Minibinder variants against a bacterial 1,4-alpha-glucan branching enzyme

Target sequence, possibly a single domain of the enzyme: MSDSKKTTDHKEIKKWAEEHGGVPSVIKGTEDDGGGEGVLRIHFPKKSDDNSSFEEISWDEFFKEFENSKLALLHDPDGVFNKLVSRD

Starting binder, 87 residues: MKKKVKRLIKELKEVAKEMDKIEEKHLNPKSEEEKYRAEEEMQKYQDIPIKKLKELGEKYPEDVIIKPHDEDSGKSQMFKIIVKEKQ

Backbone model:
Amino acid sequence: MSDSKKTTDHKEIKKWAEEHGGVPSVIKGTEDDGGGEGVLRIHFPKKSDDNSSFEEISWDEFFKEFENSKLALLHDPDGVFNKLVSRD
Amino acid sequence: MKKKVKRLIKELKEVAKEMDKIEEKHLNPKSEEEKYRAEEEMQKYQDIPIKKLKELGEKYPEDVIIKPHDEDSGKSQMFKIIVKEKQ
């Protein structure tokens, strides 16, 4: 059954994203000068008409903010549906 | 405060409601067609908040603070907007 799954496992997230062509990113203009990385997204350059709104970051930076914000990834293993949500 | 800022925030809230509806169709589809269509709609809706957040952050930094996480229950987007109405 290809139901959406919620995960906090960094290796699972990275593997899923790279298998689907997703890169770790932030939305430009949302960086907090007080120390925040910005609004996180997994960006799919080949599936987006607006690549200029995203700044690619490292997975280390992505997961640092992911943990700081206590996020989880809700995703469909068989597709590109994904959503970052509150962990609990 | 400004009409444009209030409009952008209202539009972001409206998109969140639509994304909640699309998510429900994706998770509990009535047919395979509904699930596929929900995936396409979600991809379309993902780009809308991105452009609005960029506009808020670039053009109205004195009017809003954009947090990189969303602690509100039931909101599945990784941002929170705080309006600067008082010092």

The site includes target strand residues Ile27, Arg41, Phe54 and Lys83, and loop residues such as Val39 and Phe81. The binder meets it with two helices, a strand and loop residues. All structures and binding outcomes here are computed predictions, not laboratory measurements. Each mutant edits the running best, initially the starting binder, and is compared with it.

Q: Could E23S/E71G boost binding to the target?

A: No, predicted binding stays level. In the binder's first helix, Glu23 forms a salt bridge with target Lys83, which Ser23 only grazes. Binder loop position 71 makes little contact either way, so the bridge seems dispensable here. The start remains the running best.

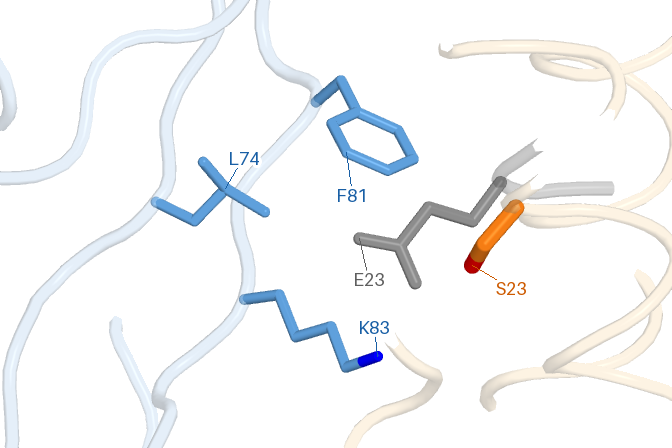
E23S near target Phe81 and Lys83, with the old side chain gray, the new one orange and target residues blue. Each close-up shows one of several predicted models, with close polar atoms joined by dashes; only those that persist from model to model count as bonds in the text.

Q: Any binding penalty from H69N/F79M?

A: Yes, a predicted penalty. Of these binder loop residues, Phe79 rests against target Val39 and His69 has no stable partner. The mutant cannot be placed reliably, leaving the cause unclear.

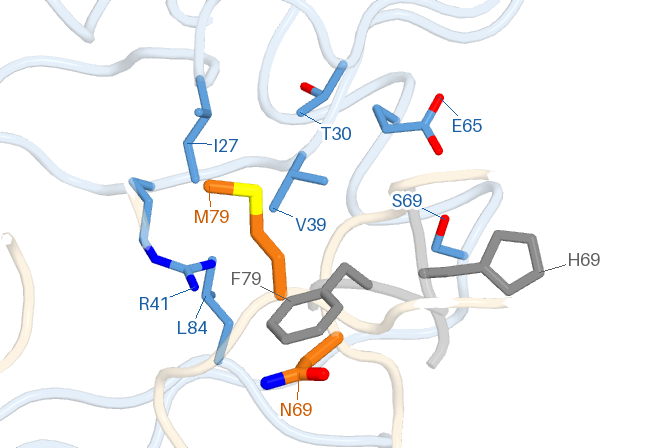
H69N/F79M overlaid on the earlier pose, near target Val39, Arg41 and Ser69.

Q: Explain how E71R changes binding.

A: It leaves predicted binding as is. Binder Arg71 only brushes target Ser69 and Ser86, so the reversed charge probably has little to act on.

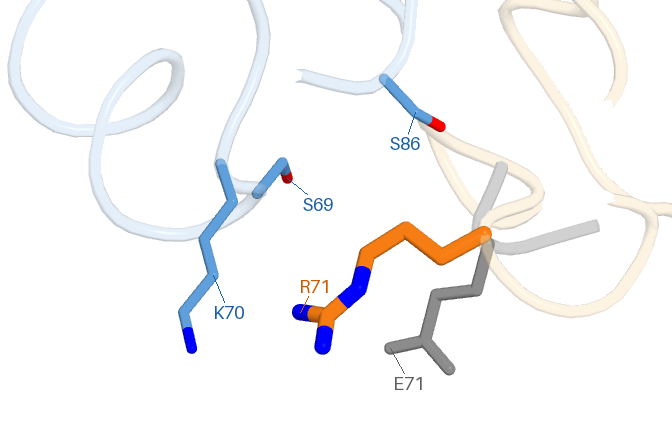
E71R near target Ser69, Lys70 and Ser86.

Q: Could M19S/E71Y strengthen binding?

A: No, it is expected to reduce binding. Neither binder Met19, in the first helix, nor Glu71 steadily touches the target, and the mutant's placement is uncertain. Contacts do not explain the loss.

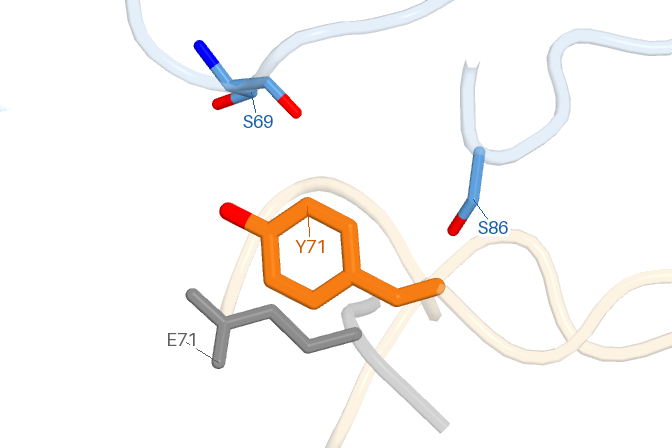
E71Y overlaid on the earlier pose, near target Ser69 and Ser86.

Q: Does E23K/Q43I carry a binding penalty?

A: Yes, a penalty is predicted. Binder Lys23 puts a positive charge where glutamate pairs with target Lys83, and Ile43 replaces a second-helix glutamine that skims target Lys47 and Val80. Repulsion is plausible, but no dependable pose emerges and either edit could be responsible.

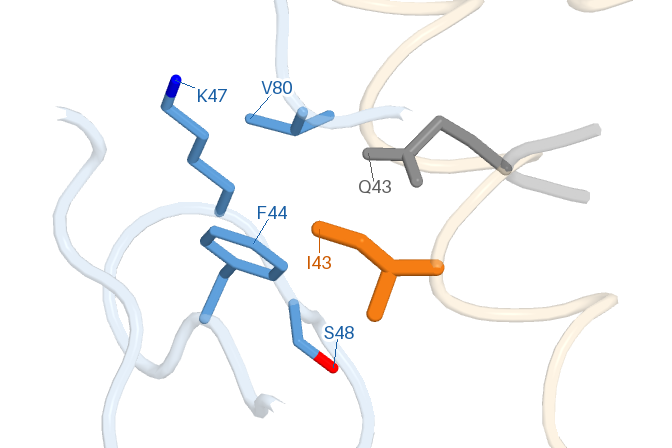
Q43I near target Phe44, Lys47 and Val80.

Q: Briefly, how does I50A change binding?

A: It greatly boosts predicted binding. In the binder's second helix, Ala50 sits against target Ile27 and Phe54, just as isoleucine does. Elsewhere, binder Glu39 gains a hydrogen bond to the target's Val80 backbone, and binder Pro29 meets target Met1. The smaller side chain probably lets the helix seat better. This mutant becomes the running best.

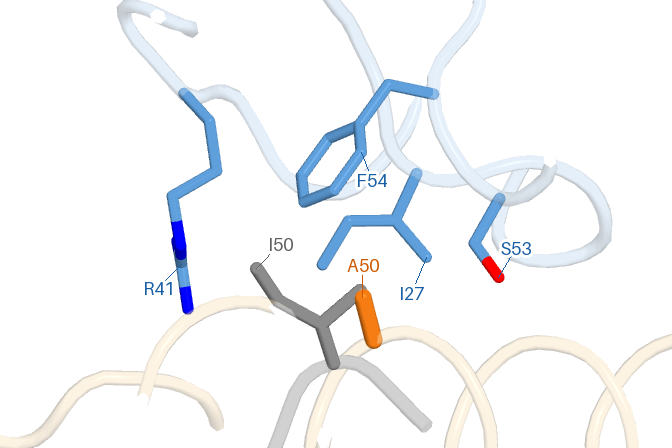
I50A near target Ile27 and Phe54.

Q: Could D20A/Q77S raise the binder's affinity?

A: No, computed affinity stays level. Binder Asp20 (first helix) and Gln77 (loop) only graze target Lys83 and Leu84 respectively, so shortening them presumably sacrifices little. Neither edit is kept.

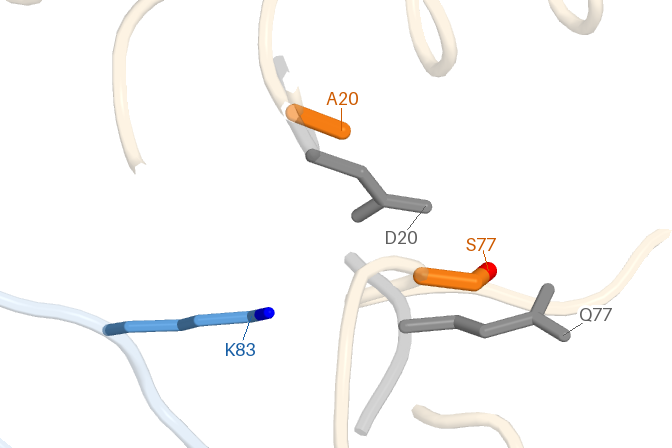
D20A/Q77S with target Lys83.

Q: Any binding penalty from P49E/F79Q?

A: None; it is a predicted bonus. Binder Glu49 replaces a second-helix proline that has no stable contact, and forms a salt bridge with target Arg41. Binder Gln79 hydrogen-bonds to that arginine, which phenylalanine only brushes, and lies against target Val39. Polar partners may suit Arg41, and removing proline may steady the helix. Both edits join the running best.

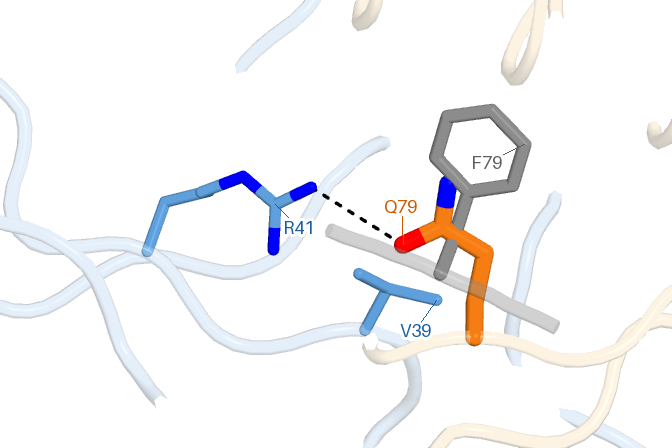
F79Q near target Val39 and Arg41.

Q: Explain briefly what E41L/Q79Y does to binding.

A: Modelled binding is about unchanged. Binder Tyr79 keeps the contact with target Val39 but loses the hydrogen bond to target Arg41, suggesting that bond is not essential. Binder position 41, in the second helix, has no steady contact before or after. The running best stands.

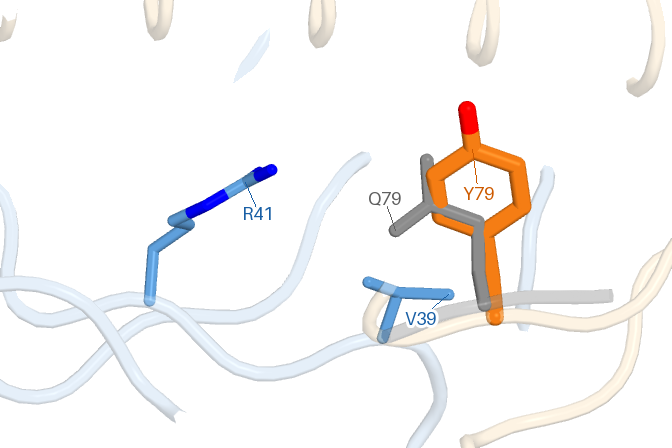
Q79Y near target Val39 and Arg41.

Q: Could K35N boost binding?

A: No, it reduces predicted binding. Lys35, in the binder's second helix, hydrogen-bonds to the backbone of target Ser2. Asparagine loses that contact, probably because it is too short.

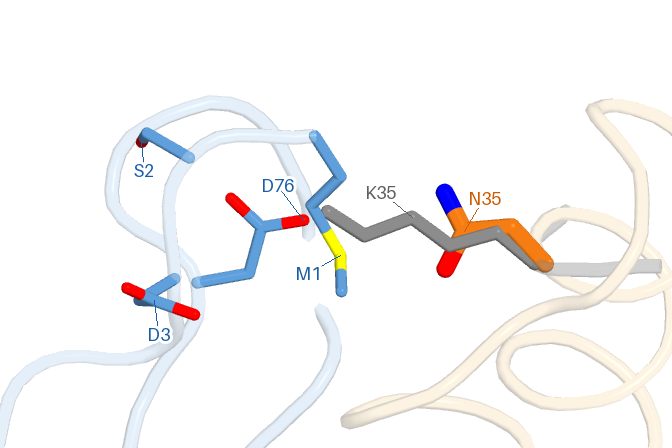
K35N near target Met1, Ser2 and Asp3.

Q: Is there a binding penalty from E39R/E71R?

A: Yes, a computed penalty. Despite sitting near the like charge of target Asp76, binder Glu39 hydrogen-bonds to the backbone of target Val80 and Phe81. Arginine, which cannot accept such bonds, merely leans on target Gly79. Binder Arg71 meets target Lys70, but since E71R alone is neutral in the starting binder, E39R is the likelier cause.

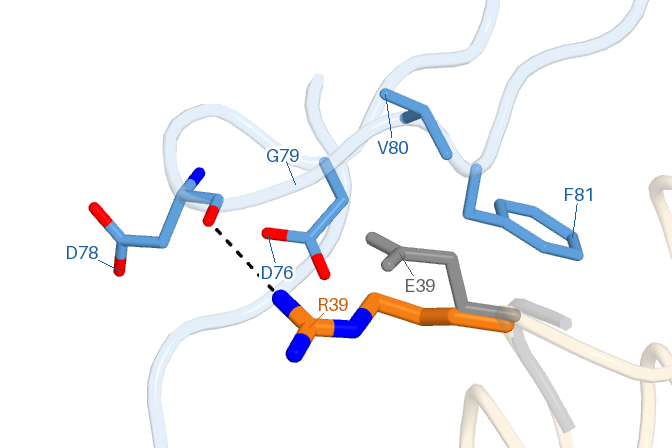
E39R near target Asp76, Gly79, Val80 and Phe81.

Q: How does D47E/E49Y change binding?

A: It boosts predicted binding. In the binder's second helix, Glu47 keeps aspartate's hydrogen bonds to target Ser48 and the Asp49 backbone, though it nears Asp49's negative charge. Binder Tyr49 gives up the salt bridge with target Arg41, while binder Gln46 gains a hydrogen bond to that arginine. These exchanges do not clearly explain the gain. Both edits enter the running best.

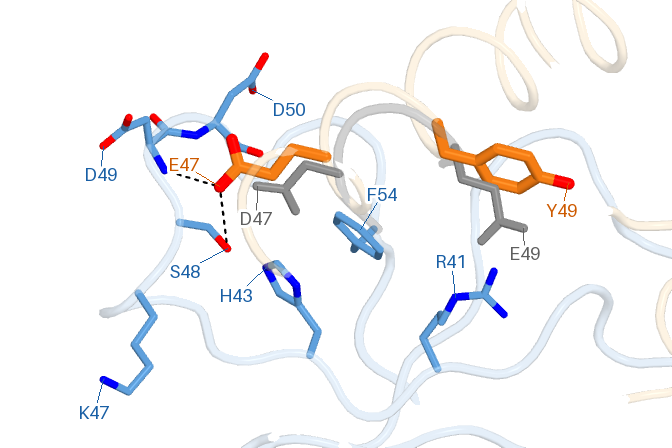
D47E/E49Y near target Arg41, Ser48 and Asp49.

Q: Could E47K/A50I improve affinity?

A: No, predicted affinity falls sharply. Binder Lys47 forms a salt bridge with target Asp49 but loses glutamate's hydrogen bonds, while binder Ile50 still meets target Ile27 and Phe54. The binder shifts, and its Glu39 loses the bond to target Val80. This fits the idea that bulk at position 50 hinders seating, though either edit may contribute.

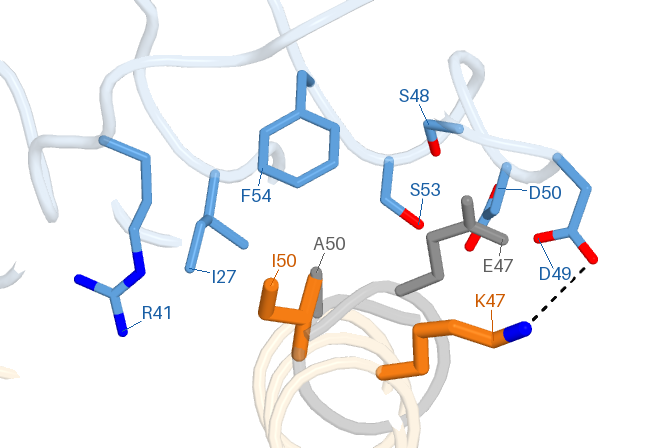
E47K/A50I near target Ile27, Ser48, Asp49 and Phe54.

Q: Any binding penalty from L53V/P68I?

A: Yes, a large predicted penalty. Binder Leu53 spans target Ile27 and Thr30, whereas valine reaches only Ile27. In the binder's loop, Pro68 rests on target Gly38 and Val39, and isoleucine on target Val39, Leu40 and Leu71. Losing leucine's reach, proline's rigidity or both may outweigh the new packing.

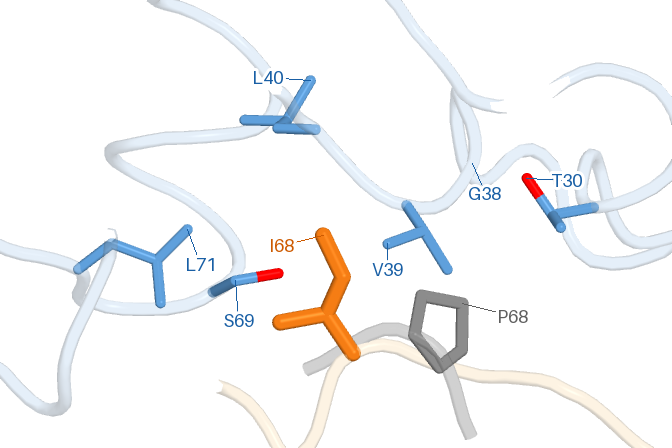
P68I near target Gly38, Val39, Leu40 and Leu71.

Q: Explain how Q79L affects binding.

A: It erodes predicted binding. Both side chains touch target Val39, and binder Gln79 has no hydrogen bond to lose in the running best, so local contacts give no explanation. The effect may be indirect, as binder His69 loses its bond to the target's Leu40 backbone and binder Ser73 leaves target Val85.

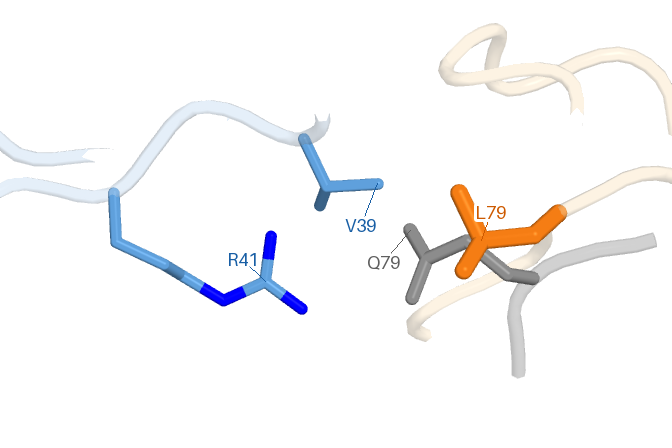
Q79L near target Val39 and Arg41.

Q: Could Q46V/G74Y tighten binding?

A: No, binding is expected to weaken. Binder Val46 trades glutamine's hydrogen bond with target Arg41 for packing against target Phe54. In the binder's loop, Tyr74 loses glycine's backbone hydrogen bond to target Lys83. Either loss could matter.

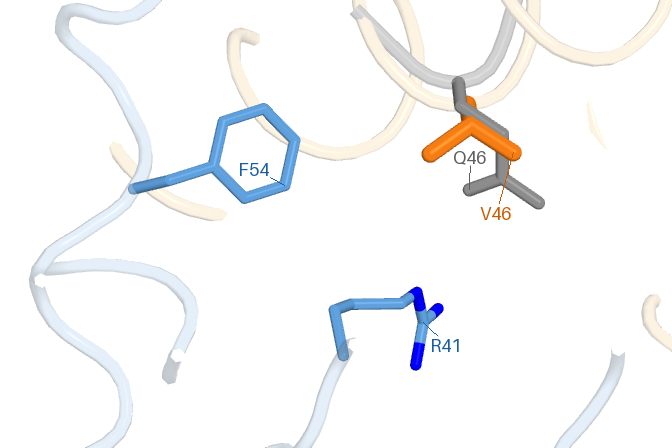
Q46V near target Arg41 and Phe54.

The best design overall carries D47E/P49Y/I50A/F79Q relative to the start and is predicted to bind far better, with a confidently modelled interface.

Its sequence: MKKKVKRLIKELKEVAKEMDKIEEKHLNPKSEEEKYRAEEEMQKYQEIYAKKLKELGEKYPEDVIIKPHDEDSGKSQMQKIIVKEKQ

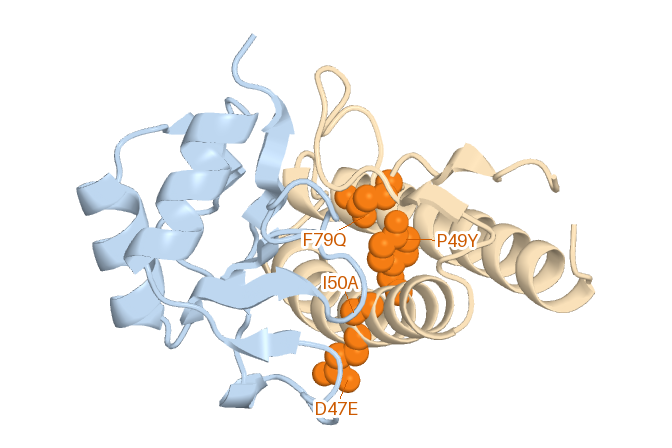
The whole final complex, with the target pale blue, the binder pale orange and side chains that differ from the start as orange spheres.

The predictions favor an interface built around the binder's second helix, most clearly with a small alanine at position 50 against target Ile27 and Phe54, and a long Lys35 reaching the target's Ser2 backbone. Paired edits suggest, less firmly, keeping hydrogen-bonding side chains at binder Glu39, Gln46 and Glu47, facing target Val80, Arg41 and Ser48 respectively, along with the binder's hydrophobic Leu53 and its loop residues Pro68 and Gly74. At binder position 79, beside target Val39, glutamine is favored over leucine, and tyrosine appears tolerated.

The predictions argue against bulk at binder position 50, a short side chain at 35 and probably arginine at 39. They also caution against giving up established hydrogen bonds just to add a salt bridge or a hydrophobic contact.